User: Which surface does this minibinder cover on its target, a metal binding domain-containing protein from Alphaproteobacteria?

Target: MLKALSKAAFDRDVGRIDVRSARMRGWTILEANYPILDVLFDHAAAAPLRLRFRCDDWDEVPPSIELLNREGHHLTTAPPNVGNVFHPGGHPSTGRPFVCMRGAREFHTHPSHTTELWDNYRGQSGMDLGGIVFQLWQAWKRSVG

Starting binder: QEDEMTPEEREKIRKFLARYLGGSRHHHHSSSSSSSSSLSSADAAEDAFDLQVWRDMREELGSPEQVRAFFRQHFHQ

Folding the sequences together gives this model.
Amino acid sequence: MLKALSKAAFDRDVGRIDVRSARMRGWTILEANYPILDVLFDHAAAAPLRLRFRCDDWDEVPPSIELLNREGHHLTTAPPNVGNVFHPGGHPSTGRPFVCMRGAREFHTHPSHTTELWDNYRGQSGMDLGGIVFQLWQAWKRSVG
Amino acid sequence: QEDEMTPEEREKIRKFLARYLGGSRHHHHSSSSSSSSSLSSADAAEDAFDLQVWRDMREELGSPEQVRAFFRQHFHQ
Repeated sequence: MLKALSKAAFDRDVGRIDVRSARMRGWTILEANYPILDVLFDHAAAAPLRLRFRCDDWDEVPPSIELLNREGHHLTTAPPNVGNVFHPGGHPSTGRPFVCMRGAREFHTHPSHTTELWDNYRGQSGMDLGGIVFQLWQAWKRSVG
Repeated sequence: QEDEMTPEEREKIRKFLARYLGGSRHHHHSSSSSSSSSLSSADAAEDAFDLQVWRDMREELGSPEQVRAFFRQHFHQ
């Protein structure tokens, strides 16, 4: 994919994020410079969760989503999630907890999900970068209260 | 400078990006006013975005001619 087109998709998706709504819900954008989108999920009752999206070849390829602490270090223990979106097992490629949700590269490239092609979801409502962040926020928020 | 992107190229970029990005173009104006003035402002913002995409493609591909060649190859059903 041309980098210019991937960057265009990234910039359009990030530009559609309602930053005021995000802050009211408790999450913020820490960085949004193609191909990196970093967000921070905050709640008074829980350790913050930082997510780093690597959006190379977006939206032909889903983002890689890294689970980080506030300081940007990889988590070794999955964040709480009753729906198993934050899978505690080691991903075959990284050995770390990972995002087990449609729209995450870690989900679509996992050997257990080879029939879950990203092309089946690409361009659907809620599968832009803002929509993926929102789904992850909802999953996390339900777990932390 | 007009010699970098023609109106026809701009329209091809708009159609390609709409199709390639898999989304409908939504103008995020909470607009209850008559559309002609608002349409011009939204079109200007969209034109600026499309021009930046065209410039980025030209830089990556090396020339305006190579951008046009790219659209010929990908302006296919």

Reply: It covers the target's N-terminal end and the adjoining helix, where Leu2, Ala4, Leu5, Ala8 and Ala9 form a nonpolar patch beside Arg12. All structures and binding effects described here are computed predictions, not laboratory measurements. Each step is compared with the parent sequence, the best design up to that point.

User: The first step changes the binder by Gly22Thr, Ser40Ala and Phe70Tyr. Loop residue Gly22 grazes the target's Gly123, Ser40 has no lasting contact, and Phe70 in helix 4 rests against the target's Leu2 and Leu5. How does it fare?

Reply: It is superior by the score and becomes the parent sequence. The three positions keep their contact patterns, while binder residues Phe16, Tyr20 and Phe75 gain contacts with the target's Met1, Asp59 and Leu5, respectively. Tyrosine preserves the ring covering the two leucines, but no single change can be credited.

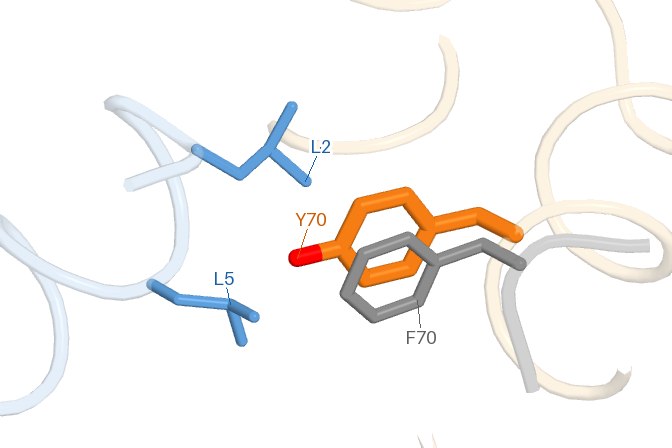
Phe70Tyr beside the target's Leu2 and Leu5, with the old side chain gray, the new one orange and target residues blue. In every panel, a dashed line is a polar contact in that particular model; some don't hold up in repeat predictions, and the text doesn't count them.

User: What about Leu17Glu, Tyr20Lys and Phe49Trp? In helix 1, Leu17 meets the target's Ala8, and Tyr20 touches Ala9 and hydrogen-bonds to Asp59. Phe49 in helix 3 lies against the target's Ala8, Asp11 and Arg12.

Reply: By the score this is inferior. The binder shifts, Glu17 and Lys20 form salt bridges with the target's Arg12 and Asp59, and Trp49 keeps the same partners. The new charge pairs may not repay the lost nonpolar cover of the two alanines, though the larger ring could also contribute.

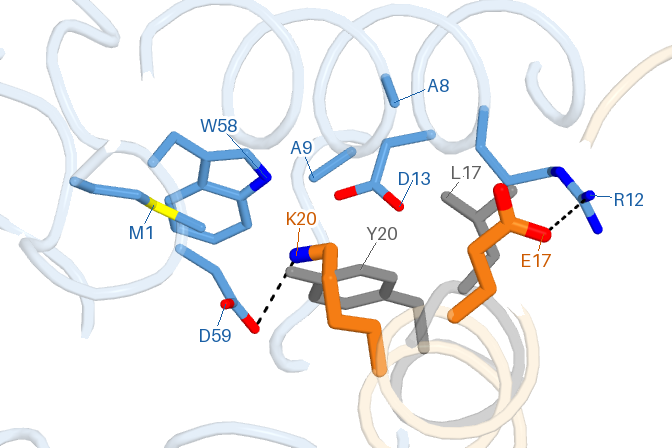
Tyr20Lys and Leu17Glu near the target's Ala8, Ala9, Arg12 and Asp59.

User: Arg25 in helix 2 only brushes the target's Ser125. What does Arg25Asp do?

Reply: The score is about level, so the parent sequence stays. Asp25 makes no persistent contact, suggesting that the original touch matters little.

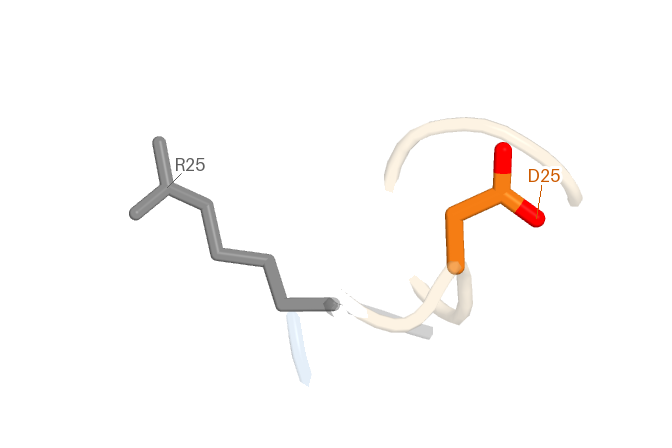
Arg25Asp, with no target residue near enough to draw.

User: And Asp47Arg? Asp47 sits in helix 3 without a regular partner on the target.

Reply: This variant is superior by the score, and Arg47 is carried forward in the parent sequence. It has no regular partner either, so contacts do not explain the gain. An effect on the binder's own helix or overall charge is possible.

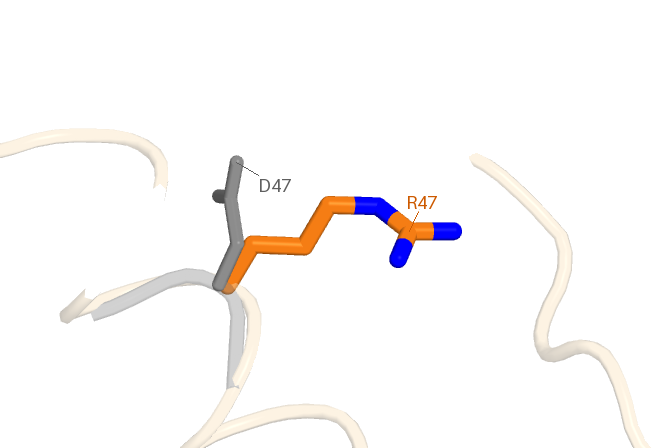
Asp47Arg, with no target residue in drawing range.

User: Next come Ala18His, Tyr20Leu and Ser34Pro. Tyr20 now leans on the target's Asp59 and Arg122, while Ala18 in helix 1 and Ser34 in a loop have no stable contacts.

Reply: The score hardly moves, and none is kept. Leu20 meets the target's Ala9 and Asp59, and binder Leu21 gains the target's Arg16, while His18 and Pro34 stay uninvolved. Leucine seems an adequate substitute here, perhaps because it still offers a nonpolar surface.

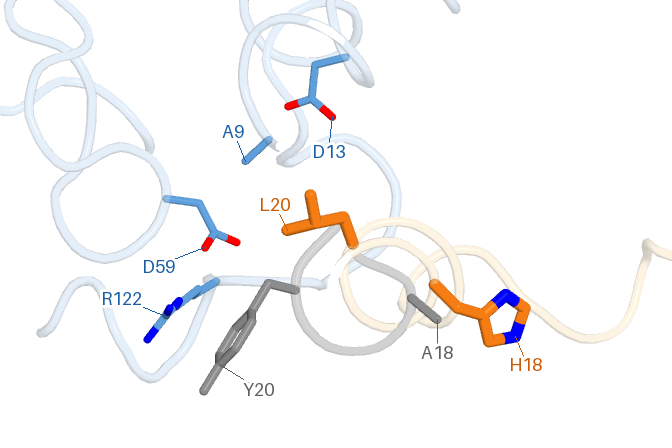
Tyr20Leu and Ala18His, shown with the target's Ala9, Asp59 and Arg122.

User: Val53 in helix 3 sits against the target's Ala8. How does Val53Met compare?

Reply: It is far inferior by the score, and the model cannot place the binder reliably. A target alanine lets the opposing helix come close, so there is probably too little room for methionine's longer side chain.

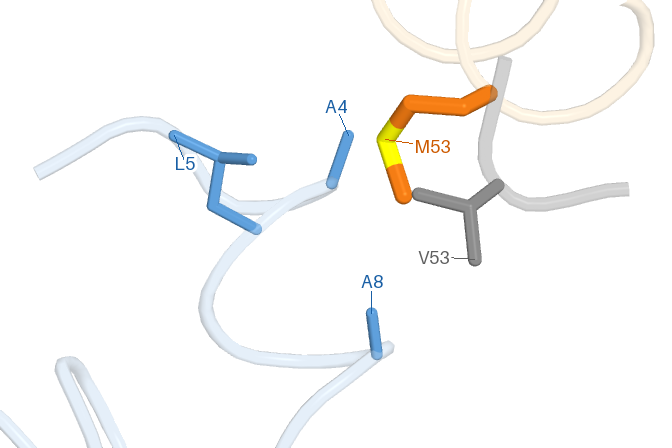
Val53Met by the target's Ala4, Leu5 and Ala8.

User: What happens with Ser31Ala, in a loop position that holds no contact with the target?

Reply: It scores much like the parent sequence, which remains. Ala31 also stays clear, and although binder Leu21 picks up the target's Arg16, that brings no evident benefit.

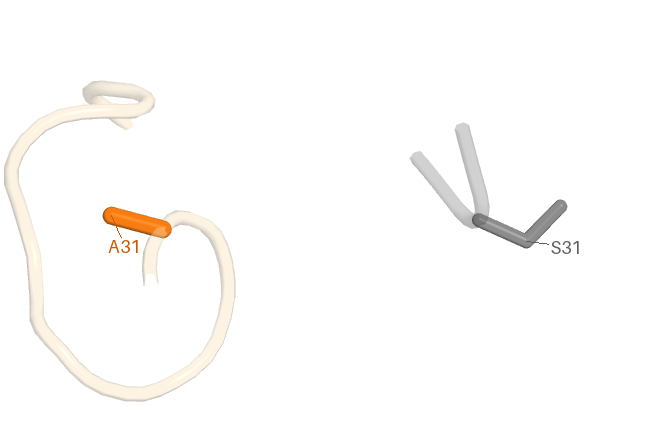
Ser31Ala, with no target residue close enough to show.

User: Consider Tyr20Leu, Arg58Val and Phe75Arg together. Tyr20 touches the target's Asp59 and Arg122, Arg58 in helix 3 has no fixed partner, and Phe75 near the binder's end covers the target's Leu5.

Reply: The combination is inferior by the score. Leu20 turns to the target's Met1 and Ala9, neither Val58 nor Arg75 holds a contact, and binder Met57 loses the target's Leu2. Since Tyr20Leu was tolerated earlier, removing the ring from Leu5 is a plausible cause, but it is not isolated.

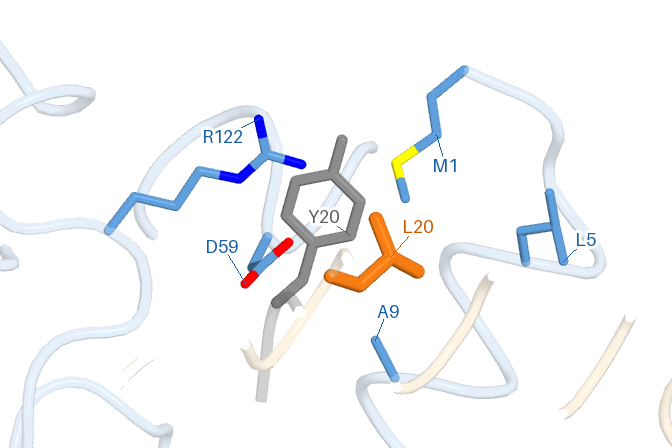
Tyr20Leu among the target's Met1, Leu5, Ala9, Asp59 and Arg122.

User: Asp56 in helix 3 touches the target's Ala4 and forms a salt bridge with Lys7. What of Asp56Pro?

Reply: The result is inferior by a wide margin on the score, with no trustworthy binding arrangement. Proline removes the charge and lacks the backbone NH needed for helical hydrogen bonding, so it likely distorts a helix that supplies much of the interface.

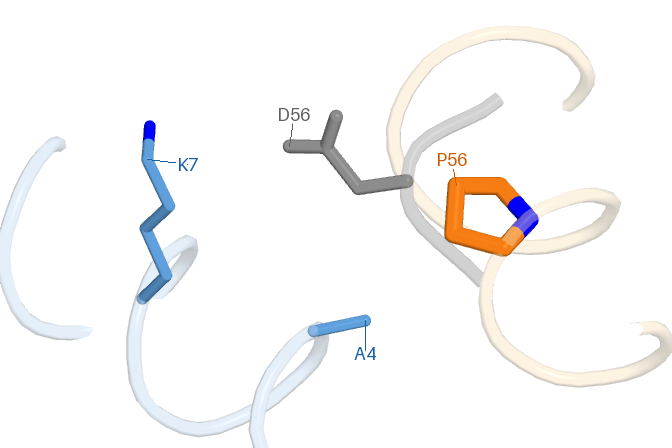
Asp56Pro next to the target's Ala4 and Lys7.

User: How does Ser34Pro do alone, given that this loop serine has no lasting target contact?

Reply: It ties, roughly, with the parent sequence and is not adopted. Pro34 makes no contact either, and a loop presumably accommodates proline more easily than a helix does.

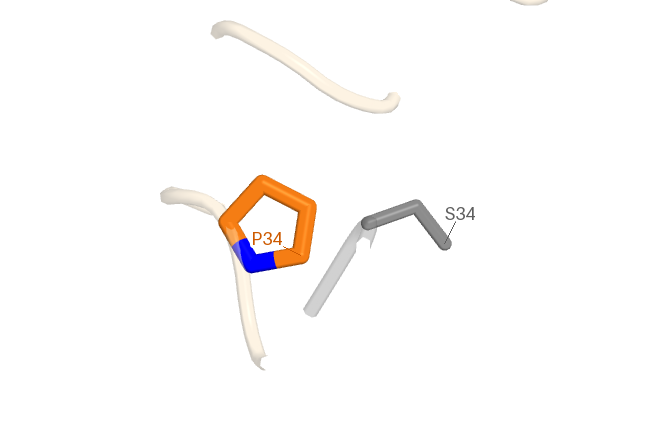
Ser34Pro, with no target residue nearby to draw.

User: Back at Val53, which faces the target's Ala8, what does Val53Thr give?

Reply: The score is essentially unchanged, so valine stays. Thr53 retains Ala8, and binder Tyr20 adds the target's Ala9. Threonine has nearly valine's shape, which suggests that size matters more here than being strictly nonpolar.

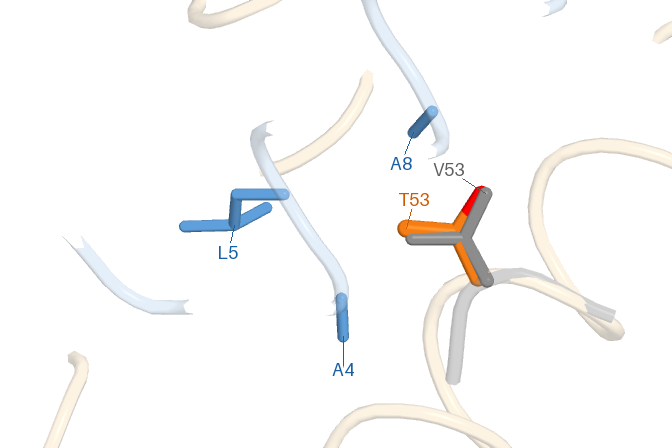
Val53Thr opposite the target's Ala4, Leu5 and Ala8.

User: Its neighbor Gln52 has no consistent target contact. Does Gln52Arg make a difference?

Reply: The two designs score about equally, and the parent sequence stands. Arg52 forms no lasting pair, even with the target's Asp11 in the vicinity.

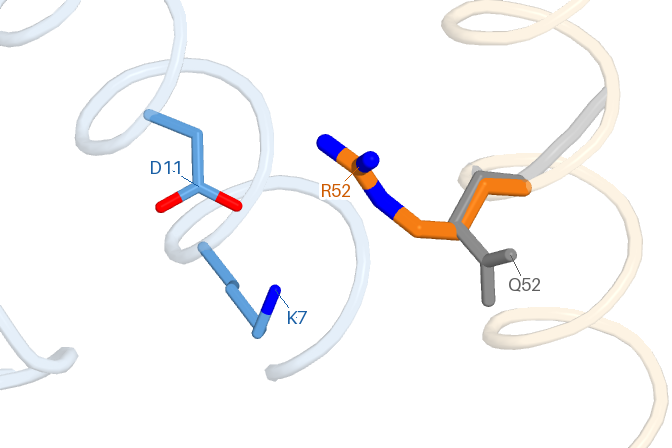
Gln52Arg with the target's Lys7 and Asp11.

User: Now take Glu2Pro, Tyr20Leu and Ser34Pro. Of the old binder residues, only Tyr20 engages the target, at Asp59 and Arg122; the other two are in loops.

Reply: This is neither superior nor inferior by the score, and nothing carries forward. Leu20 just skims the target's Asp59 and Gly123, and the prolines make no contact. Tyrosine's particular contacts therefore appear dispensable.

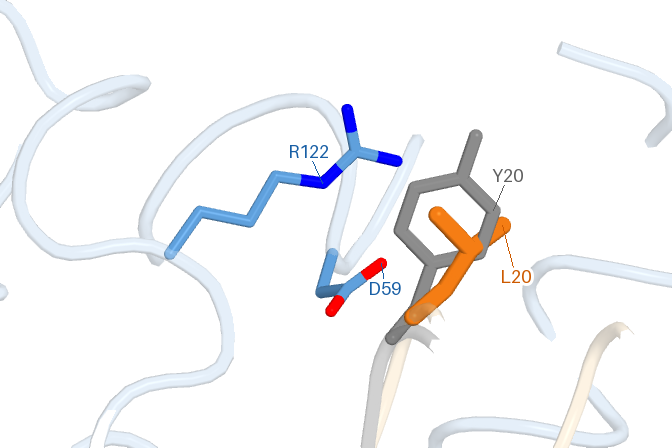
Tyr20Leu near the target's Asp59 and Arg122.

User: And Tyr20Leu with Ser35Leu and Gln52Arg? Again Tyr20 starts against the target's Asp59 and Arg122, while loop residue Ser35 and Gln52 lack partners.

Reply: The score is comparable, leaving the parent sequence in place. Leu20 contacts the target's Ala9 and Asp59, and binder Leu21 reaches the target's Arg16. Leu35 and Arg52 find no partners, so the trio seems to rearrange only the interface's edge.

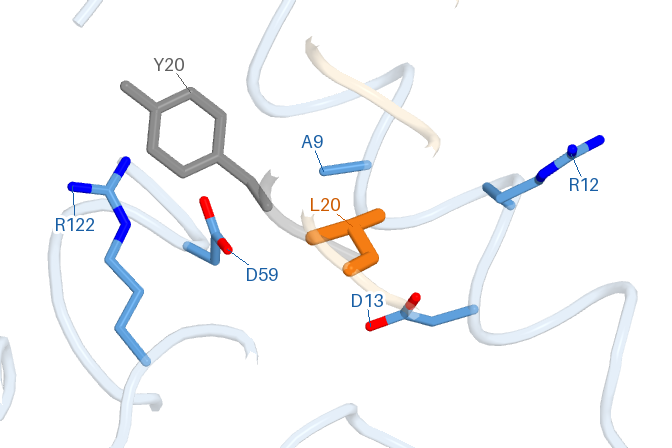
Tyr20Leu with the target's Ala9, Arg12, Asp59 and Arg122.

User: What follows from Tyr20Trp, Thr22Ser and Tyr70Gln? On the target, Tyr20 meets Asp59 and Arg122, Thr22 lightly touches Arg16 and Gly123, and Tyr70 covers Leu2 and Leu5.

Reply: By the score, this variant is greatly inferior. The binder moves, with Trp20 against the target's Met1 and Glu60 and making a backbone hydrogen bond to Arg122. Ser22 grazes the target's Gly123, and Gln70 keeps only Leu2. Binder residues Phe16, Met57 and Phe75 lose the target's Met1, Leu2 and Leu5, respectively. Losing the ring at 70 may loosen the nonpolar cluster, or bulky tryptophan may displace it.

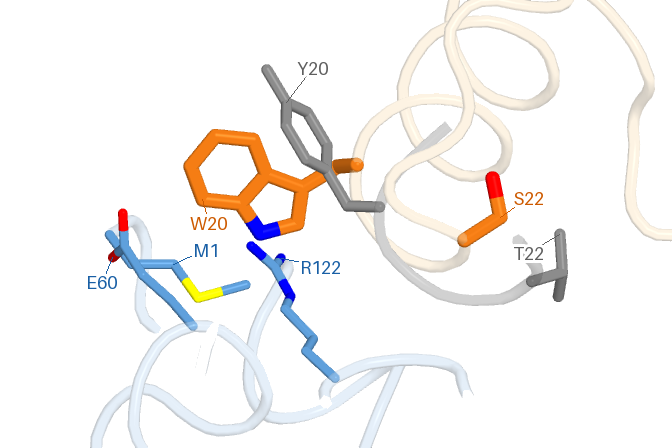
Tyr20Trp and Thr22Ser with the target's Met1, Glu60 and Arg122.

User: Another step combines Leu21Arg, Thr22Ala and Val53Ala. Leu21 in helix 1 lies on the target's Ala9 and Arg12, Thr22 skims Arg16 and Gly123, and Val53 meets Ala8.

Reply: It comes out inferior by the score. In a shifted arrangement, Arg21 only brushes the target's Arg12 and Arg16, Ala22 grazes Arg12, and Ala53 loses its contact. Binder Arg19 gains a backbone hydrogen bond to the target's Arg12, and Tyr20 gains Met1 and Leu5, but binder Phe16, Leu17 and Phe49 each lose a partner. Repulsion between arginines and a gap over the target's Ala8 are both plausible causes.

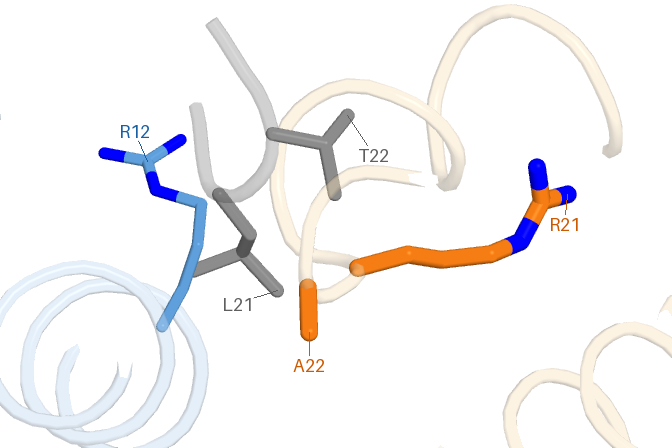
Leu21Arg and Thr22Ala near the target's Arg12.

User: Met57 in helix 3 spans the target's Leu2, Ala4 and Leu5. How does Met57Asn fare?

Reply: The score marks it as far inferior, and the predicted placement is unreliable. Short, polar asparagine probably cannot fill the space that flexible methionine occupies among three nonpolar residues.

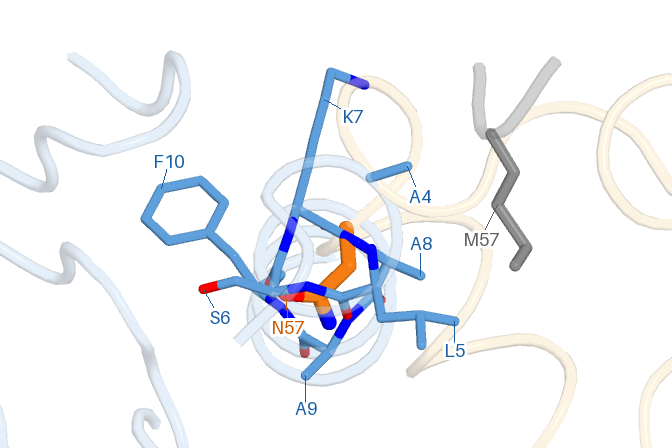
Met57Asn alongside the target's Ala4, Leu5 and Ala8.

User: What about Phe16Tyr, Glu60Asp and Leu61Tyr? Phe16 in helix 1 touches the target's Met1 and Leu5. In helix 3, binder Glu60 lies along the target's Leu2 and Lys3 and hydrogen-bonds to the backbone of Lys3 and Ala4, while Leu61 meets Leu2.

Reply: This set is sharply inferior by the score and yields no dependable complex. Aspartate may be too short to reach the backbone at the start of the target's helix, and the tyrosines may crowd nonpolar sites. Their effects cannot be separated.

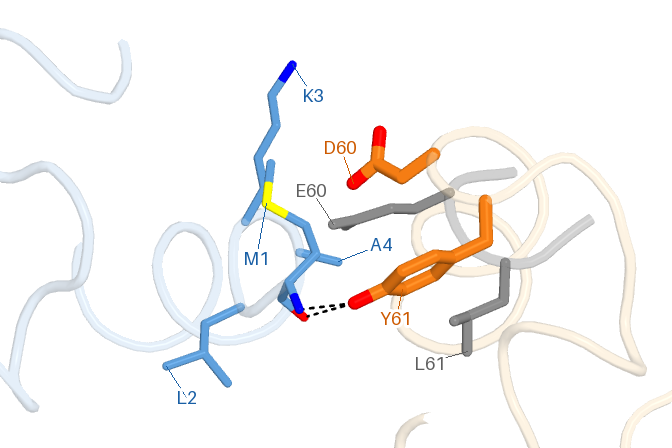
Glu60Asp and Leu61Tyr by the target's Met1, Leu2, Lys3 and Ala4.

User: Which design is best overall?

Reply: The best carries Gly22Thr, Ser40Ala, Asp47Arg and Phe70Tyr. It is far superior to the start by the score, and its interface is predicted with confidence.

Final binder: QEDEMTPEEREKIRKFLARYLTGSRHHHHSSSSSSSSSLASADAAERAFDLQVWRDMREELGSPEQVRAYFRQHFHQ

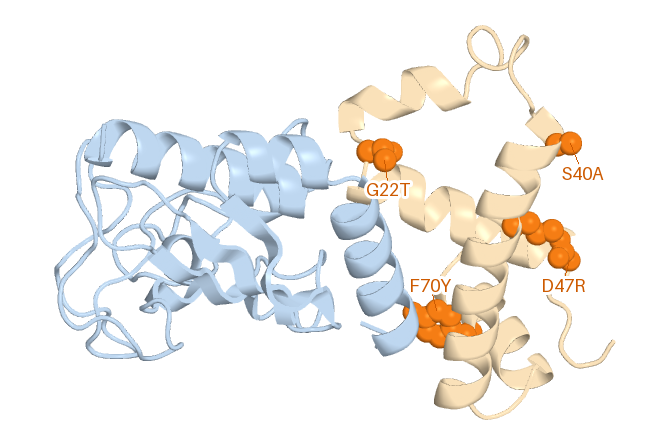
The whole final complex, with the target pale blue, the binder pale orange and side chains that differ from the start as orange spheres.

User: What does this target want from a binder?

Reply: The predictions favor nonpolar cover for the target's Met1, Leu2, Ala4 and Leu5, supplied by binder Met57, Leu61 and aromatic rings at 16, 70 and 75. Over the target's Ala8, Ala9 and Arg12, they favor Leu17, Leu21, Phe49 and a compact valine or threonine at 53. At the polar rim, binder Asp56 pairs with the target's Lys7, and binder Glu60 reaches the backbone of Lys3 and Ala4. Binder position 20 accepts tyrosine or leucine, and Arg47 is favored for reasons the contacts leave open.

The clearest things to avoid, each from a single change, are a long side chain at 53, proline at 56 and a short polar residue at 57. The combined changes also caution against trading nonpolar contacts for charged or polar ones, even when new salt bridges are predicted.